Side-chain changes in an antibody Fv directed at a Thioclava spike base protein

A surface built from glycine-rich loops and short strands poses a chemical problem for an antibody. Exposed backbone groups need precisely placed hydrogen-bond partners, while the hydrophobic side chains beside them need cover of a matching shape. Such a surface was presented by the target, a spike base protein of the RCAP_Rcc01079 family from an unclassified Thioclava, possibly as one domain of it. All structures and binding effects described here were model predictions, and none was an experimental finding.

Target sequence: MADDYHGITSLTGPALNGFAIAPDDDADLAQVTRGIYLGQGGDLRVTLAGGQTVTFSNIAAGGIHGLRIRRVWASGTTATEMVGLY

Starting Fv: VH: EVQLVQSGAEVKKPGASVKVSCKASGFKSKHFDVHWVRQRPGQGLEWIGWIDDPRDKIMFDPKFQGKARITVDASISTAYLELSRLRSDDTAVYYCSRGTMGYWGQGTLVTVSS VL: AVVMTQTPLSLPVTLGQPASISCKSSQSLVDEFGVSFLNWFQQRPGQSPKRLIYLAALRSSGVPDRFSGSGSGTDFTLKISRVEAEDLGVYYCWQNIQFPLTFGQGTKLEIK

Predicted starting complex, target first:
């Protein structure tokens, strides 16, 4: 299935595997990300795929940050308009 | 109740300067980044520049370099656009916008007439 | 600077019919994730611009389903499946991958 996934993740045109993120102190994301886009920058408190919970300060809007995120915490996150990529 | 509120309309003579303000309210983040955009009468949108206060980064379109100055007073959540040596073709509505332009101010009309 | 070219510049339409607006960039807007940094804005007469689409295809909150974005790399399209009277105004594409950040010239949507 590894060969099939690169075709799915790179679909012809701008078909990005993306989902809107609502920060939630009680739930993991439906998909672990490989990147995150922020429409509004700020602090981003996350649990990474490896299990560590960290806060990134002053994350810029308008770029994709290459983070493998399992959960985005409502507490400690001030960035908004988040899109997870996988 | 997130909003960007800009200062009122200005009438200036050629050669003068103008300073337009953009006050942000209702945002959770202390990360303060602002774009300034110009729209001359009957014309399209022109990106002037952008400031990212926490990173001390400012970028301008080259045609506004030296003409425009962007500053922030974070204590009152306000960004400023200052334009110098105004000409009649600087007559325009000036907008502030935040982040990736999901939020816009109401615009400030600057009229430059002799 | 990345030049953004919109066609047509004026688009007369009949209410209830589809509309399609093209935006082409002089350079690729794609990053290493395969994501195109292309946005669409609507400006109704007398109002501030409003973002409709970001990352080429994602609708902003509150934007009706009749608006859709497509394309990748250098060629992008905004579609309105059924034009309504409130859709009157000017539509702009904007790239946010390379400074200076640049708008297209605008496409005026006019109701016949």
């Amino acid at each position: 299935m590894a060969d099939d996934y690169h075709g799915i993740t790179s679909l012809t045109g701008p078909a990005l595997n993306g989902f809107a993120i609502a920060p939630d102190d009680d739930a993991d994301l439906a998909q672990v990300t490989r990147g995150i886009y922020l429409g509004q920058g700020g602090d981003l408190r996350v649990t990474l795929a490896g299990g560590q919970t960290v806060t990134f300060s002053n994350i810029a809007a308008g770029g994709i940050h290459g983070l493998r995120i399992r959960r985005v915490w409502a507490s400690g996150t001030t960035a908004t308009e988040m899109v997870g990529l996988y | 109740e997130v909003q960007l509120v800009q200062s009122g309309a200005e009438v200036k003579k050629p050669g003068a300067s103008v300073k337009v303000s953009c006050k942000a309210s209702g945002f959770k983040s202390k990360h303060f980044d602002v774009h300034w955009v110009r729209q001359r009468p009957g014309q399209g949108l022109e990106w002037i520049g952008w400031i990212d206060d926490p990173r001390d980064k400012i970028m301008f379109d080259p045609k506004f370099q030296g003409k425009a100055r962007i500053t922030v007073d974070a204590s009152i959540s306000t960004a400023y656009l200052e334009l110098s040596r105004l000409r009649s073709d600087d007559t325009a509505v000036y907008y502030c916008s935040r982040g990736t332009m999901g939020y816009w101010g109401q615009g400030t009309l600057v009229t430059v007439s002799s | 600077a990345v030049v953004m070219t919109q066609t047509p510049l004026s688009l007369p339409v009949t209410l209830g019919q589809p509309a399609s607006i093209s935006c082409k960039s002089s350079q690729s807007l794609v990053d290493e994730f395969g994501v195109s940094f292309l946005n669409w804005f609507q400006q109704r007469p007398g109002q501030s611009p409003k973002r409709l689409i970001y990352l080429a295809a994602l609708r902003s909150s509150g934007v009706p389903d009749r608006f859709s974005g497509s394309g990748s790399g250098t060629d992008f399209t905004l579609k309105i499946s059924r034009v309504e009277a409130e859709d009157l105004g000017v539509y702009y594409c904007w790239q946010n991958i390379q400074f200076p950040l640049t708008f297209g010239q605008g496409t005026k949507l006019e109701i016949k």

Numbering runs sequentially along each chain. Antibody residues carry the prefix VH or VL, and unprefixed residues belong to the target.

Trial 1. Variant VH S29L + VH R55K + VH T100A + VL F33L showed a large predicted loss in affinity against the starting design, which remained the running best. VH Ser29, VH Arg55 and VH Thr100 had hydrogen-bonded to the backbones of Gly41, Asn58 and Gly39, respectively, and VL Phe33 had rested on Ile64. The variant could not be placed reliably, but leucine and alanine lack hydroxyls, so forfeited backbone bonds were a plausible cause.

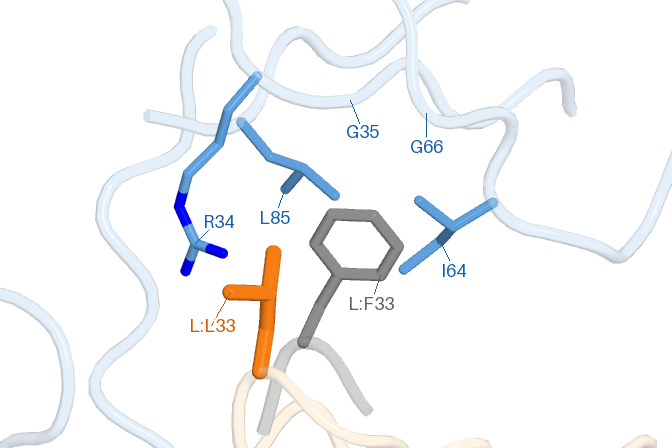
VL F33L, overlaid on the earlier pose near Arg34, Ile64 and Leu85, with the old side chain gray, the new one orange and target residues blue. Throughout, dashed lines are the polar contacts of just the one model drawn; the text follows the consensus of the predictions, so the two can differ.

Trial 2. Following VH T100S + VL F33L, the target was predicted to be bound worse than by the running best. No dependable pose emerged. Serine retained a hydroxyl for Gly39 but lacked threonine's methyl group, while leucine offered Ile64 less surface than the CDR-L1 phenyl ring. Either reduction may have mattered.

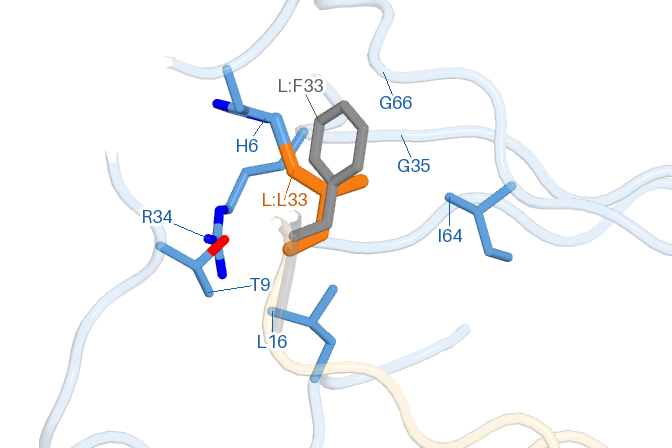
VL F33L near Leu16, Arg34, Ile64 and Gly66.

Trial 3. For VH R55K + VL L58G, weaker binding was computed, and the geometry was uncertain. Lysine kept the charge but perhaps not the bond from VH Arg55, in CDR-H2, to the Asn58 backbone. Glycine removed the CDR-L2 side chain that had covered Val83.

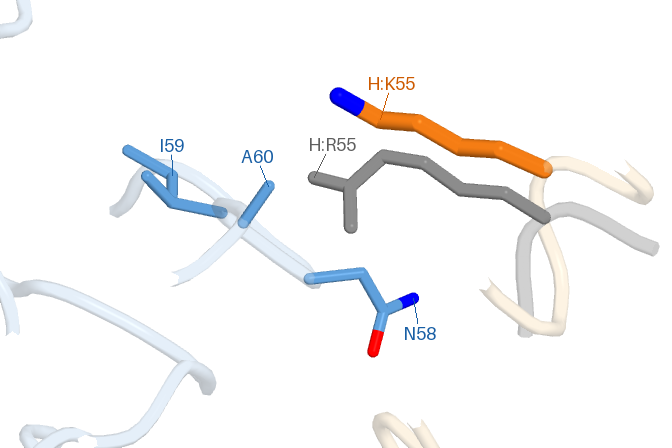
VH R55K beside Asn58, Ile59 and Ala60.

Trial 4. Relative to the running best, VH H31Q + VH D33T + VL L58I + VL I97F seemed in the model to favor complex formation strongly, and it became the running best. In CDR-H1, VH His31 had merely lain against Gly41 and Gly42. VH Gln31 still touched Gly41 and added hydrogen bonds to Asn58 and the Ile59 backbone, as suits a flexible amide. VH Thr33 made no lasting contact, VL Ile58 stayed on Val83, and VL Phe97 only brushed Asp3 and Asp4. Meanwhile VH Arg55 moved its backbone bond from Asn58 to Ala61. The glutamine offered the likeliest explanation, although it was not tested alone.

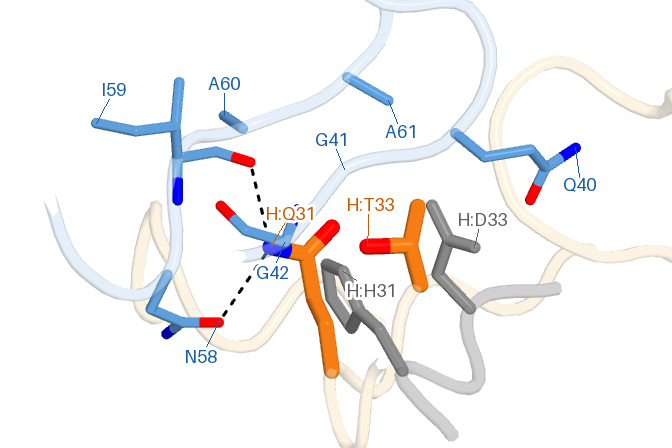
VH H31Q + VH D33T with the Gln40–Gly42 and Asn58–Ala61 segments.

Trial 5. Variant VL I58L + VL F99R gave a predicted gain in affinity and was carried forward. The restored VL Leu58 covered Val83, as isoleucine had. In CDR-L3, VL Phe99 had grazed Asp3, whereas VL Arg99 found no steady partner. The pose shifted, bringing VL Tyr54 against Glu81 but breaking the hydrogen bonds from VH Arg55 to Ala61 and from VL Asn96 to Tyr37. These contacts did not readily explain the gain.

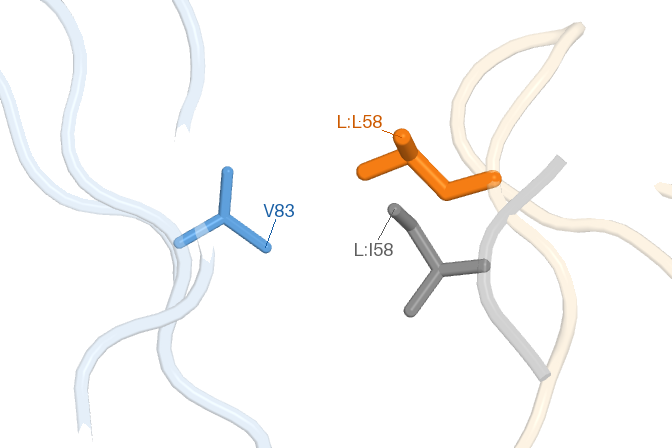
VL I58L beside Val83.

Trial 6. Following VH S29Y + VL S36M, the target was expected to be bound far worse than by the running best, and no trustworthy pose was found. VH Ser29 had fitted against Thr78 while bonding to the Gly41 backbone, an arrangement that bulky tyrosine probably could not reproduce. VL Ser36 had made no steady contact, so any effect of methionine was unexplained.

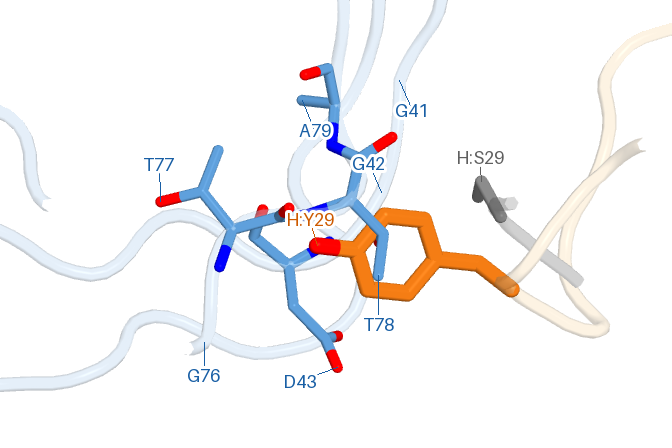
VH S29Y, overlaid on the earlier pose near Gly41, Gly42 and Thr78.

Trial 7. Weaker binding was computed for VH S29N + VH R98K + VL D31N + VL Y54S. VH Asn29 still touched Thr78 but lost the bond to Gly41, suggesting that polarity alone was insufficient there. The framework residue VL Tyr54 had spanned Tyr37, Glu81 and Val83, and serine held none of them. VH Lys98 kept the bond from its own backbone to Gln40, and VL Asn31 remained marginal to Ile64. A regained bond from VL Asn96 to Tyr37 evidently did not compensate.

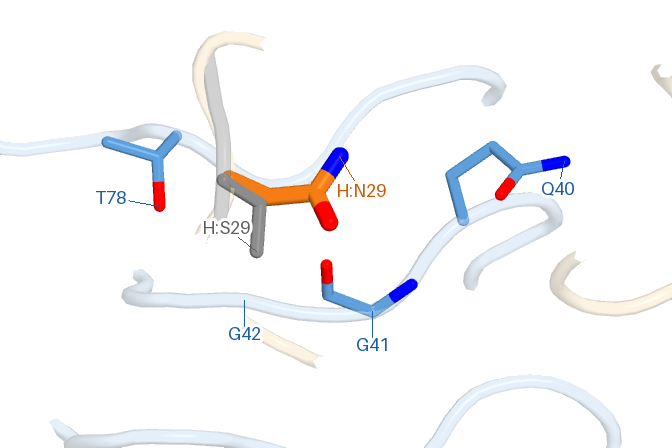
VH S29N beside Gln40, Gly41 and Thr78.

Trial 8. Relative to the running best, VH Y103S + VL Y54K was predicted to disfavor complex formation strongly. Two aromatic rings were removed, one from Gln40 and the other from the patch around Tyr37 and Val83. Lysine might in principle have paired with Glu81, but the complex was too uncertain to show this.

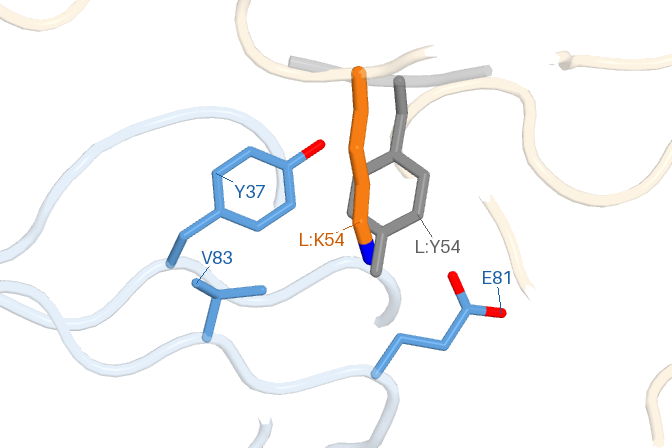
VL Y54K near Tyr37, Glu81 and Val83.

Trial 9. Variant VH R98L + VL Y54K showed a large computed loss in affinity. In CDR-H3, VH Leu98 preserved the bond to Gln40, which required only the antibody's backbone. VL Lys54 left Tyr37 and only skimmed Glu81 and Val83. This suggested that a flexible cation was a poor substitute for a broad ring, although the lost arginine may also have contributed.

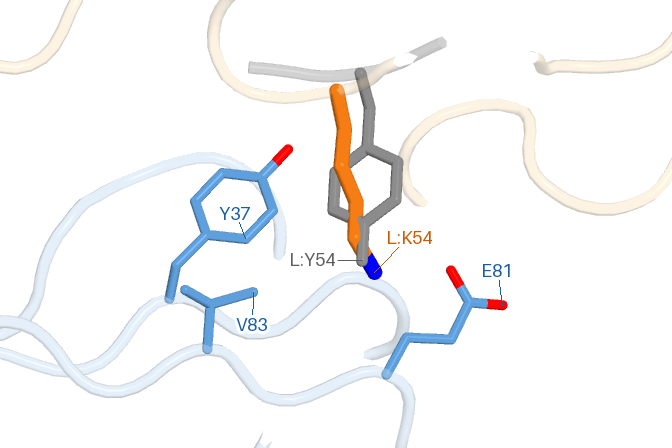
VL Y54K with Tyr37, Glu81 and Val83.

Trial 10. Following VH P54I + VH R55E, the target was predicted to be bound far worse than by the running best. VH Ile54 met Asn58 and Ala60 just as proline had, while VH Glu55 gave up only a faint contact with Ala60. Farther away, VL Val35 left Ile64 and VL Tyr54 left Glu81. The local contacts explained little, though losing proline's rigidity or reversing the charge may have disturbed CDR-H2.

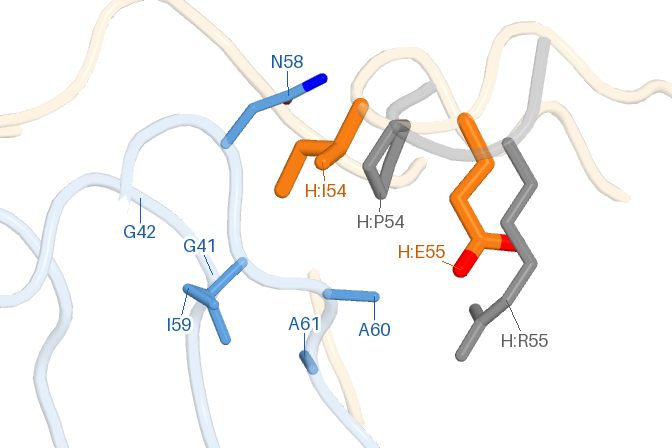
VH P54I + VH R55E facing Asn58, Ile59, Ala60 and Ala61.

Trial 11. For VH K28T + VH Y103T, much weaker binding was computed, without a credible pose. VH Lys28 had lain against Thr78 and VH Tyr103 against Gln40. Short, branched threonines may have lacked the reach for either contact.

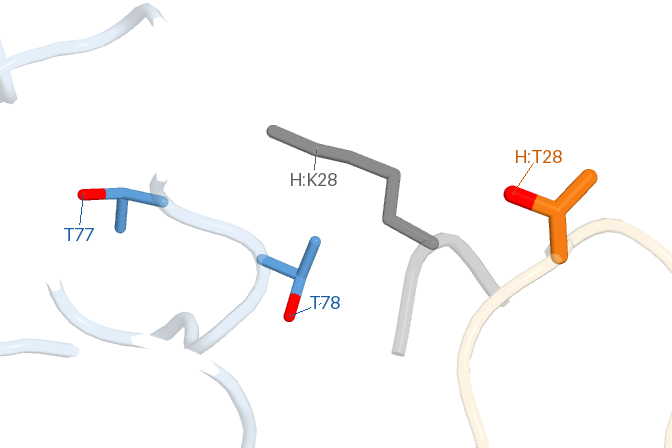
VH K28T, overlaid on the earlier pose near Thr77 and Thr78.

Trial 12. Relative to the running best, VH R98H + VL F37W seemed in the model to disfavor complex formation strongly. VH His98 bonded to Gln40 through its side chain instead of its backbone. In CDR-L1, VL Trp37 kept phenylalanine's contacts with Tyr37, Gly63 and Ile64 and also reached Gly62, while VL Tyr54 lost Glu81. Wider contact thus brought no net benefit, and the cause of so large a loss was unclear.

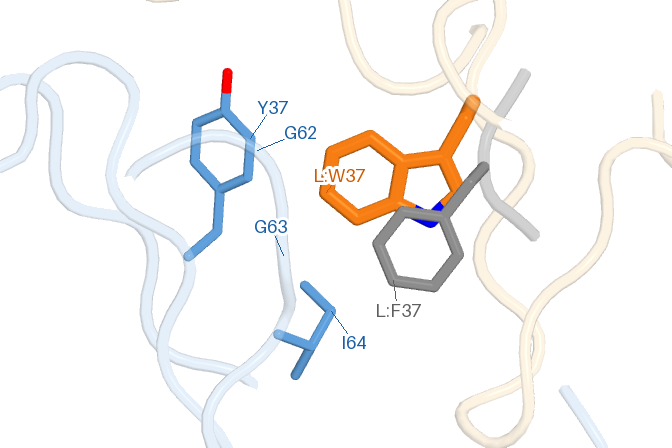
VL F37W against Tyr37, Gly62, Gly63 and Ile64.

Trial 13. Variant VH R98S + VL G34Q + VL Y54N + VL L55Y suffered a large predicted loss in affinity and could not be positioned with confidence. VL Tyr54 and VL Leu55 had both covered Tyr37, so shrinking one and enlarging the other may have spoiled that fit. VH Arg98 had bonded to Gln40 through its own backbone. VL Gly34 had no steady contact but may have helped CDR-L1 to turn.

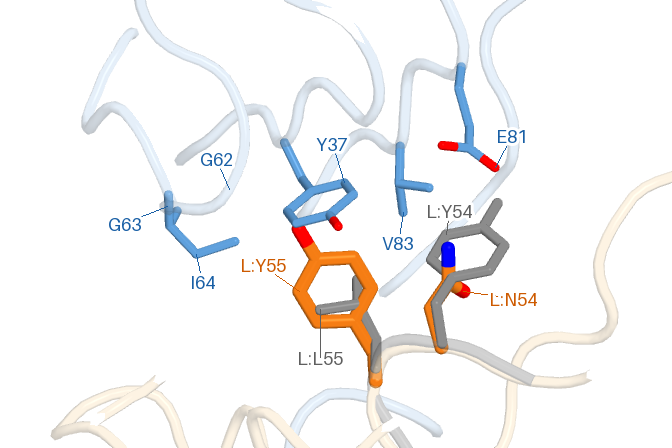
VL L55Y + VL Y54N, overlaid on the earlier pose near Tyr37, Ile64, Glu81 and Val83.

Trial 14. Following VH F27L + VH G99S, the target was predicted to be bound better, and this variant became the running best. VH Leu27, like phenylalanine, only grazed Gln40. VH Gly99 had scarcely met Gly39 and Gln40, whereas VH Ser99 pressed against Gln40 and hydrogen-bonded to it. VH Ser29 also gained contact with Gln40, while VH Arg98 and VH Tyr103 lost theirs and VH Thr100 left Ala61. A small hydroxyl side chain plausibly suited the glutamine's amide, though the two changes were not separated.

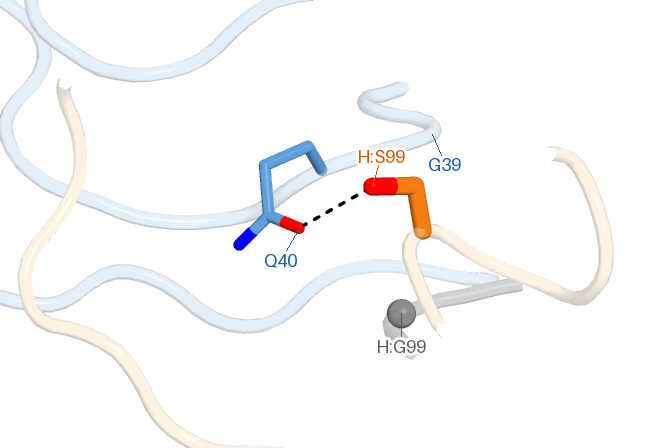
VH G99S beside Gly39 and Gln40.

Trial 15. Much weaker binding was computed for VH S29Q + VL F37I, with no reliable pose. Glutamine was probably too long to bond to Gly41 from the place serine had held by Gln40 and Thr78. Isoleucine, although hydrophobic, lacked the flat ring that had lain across Tyr37, Gly63 and Ile64.

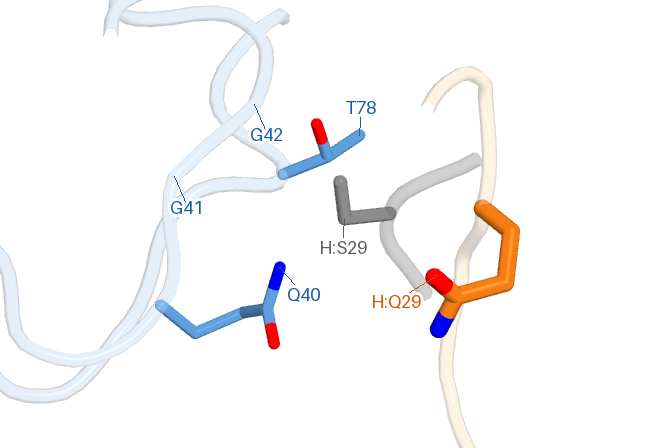
VH S29Q, overlaid on the earlier pose near Gln40, Gly41 and Thr78.

The best design overall was that of trial 14, with a confidently modelled interface and predicted binding far stronger than at the start. It carried VH F27L + VH H31Q + VH D33T + VH G99S + VL I97F + VL F99R.

Final Fv: VH: EVQLVQSGAEVKKPGASVKVSCKASGLKSKQFTVHWVRQRPGQGLEWIGWIDDPRDKIMFDPKFQGKARITVDASISTAYLELSRLRSDDTAVYYCSRSTMGYWGQGTLVTVSS VL: AVVMTQTPLSLPVTLGQPASISCKSSQSLVDEFGVSFLNWFQQRPGQSPKRLIYLAALRSSGVPDRFSGSGSGTDFTLKISRVEAEDLGVYYCWQNFQRPLTFGQGTKLEIK

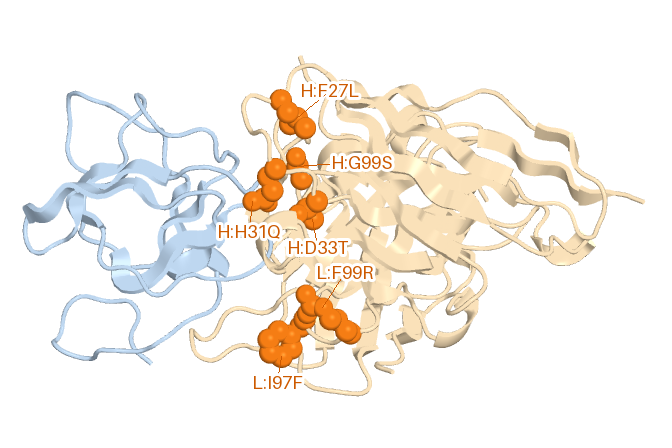
The final complex, with the target pale blue, the antibody pale orange and side chains differing from the start as orange spheres.

The predictions favored a division of labor between the chains, although every trial combined changes and so single-position preferences remained inferences. On the loops, they favored compact hydroxyl residues: VH Ser29 at the Gly41 backbone, VH Ser99 at Gln40 and VH Thr100 at the Gly39 backbone. The longer amide of VH Gln31 reached Asn58 and Ile59, with VH Lys28 and VH Pro54 resting on Thr78 and Ala60, respectively.

Around Tyr37, Ile64, Val83 and Leu85, they favored aromatic cover from VL Phe33, VL Phe37 and VL Tyr54, supported by the aliphatic VL Val35, VL Leu55 and VL Leu58. VL Arg51 formed a salt bridge with Glu81 but was never varied. The predictions argued against variants that enlarged VH Ser29, trimmed VH Thr100 or VH Tyr103, replaced VH Arg55 or VH Arg98, exchanged VL Tyr54 for a small polar or cationic residue, or altered the rings of VL Phe33 and VL Phe37.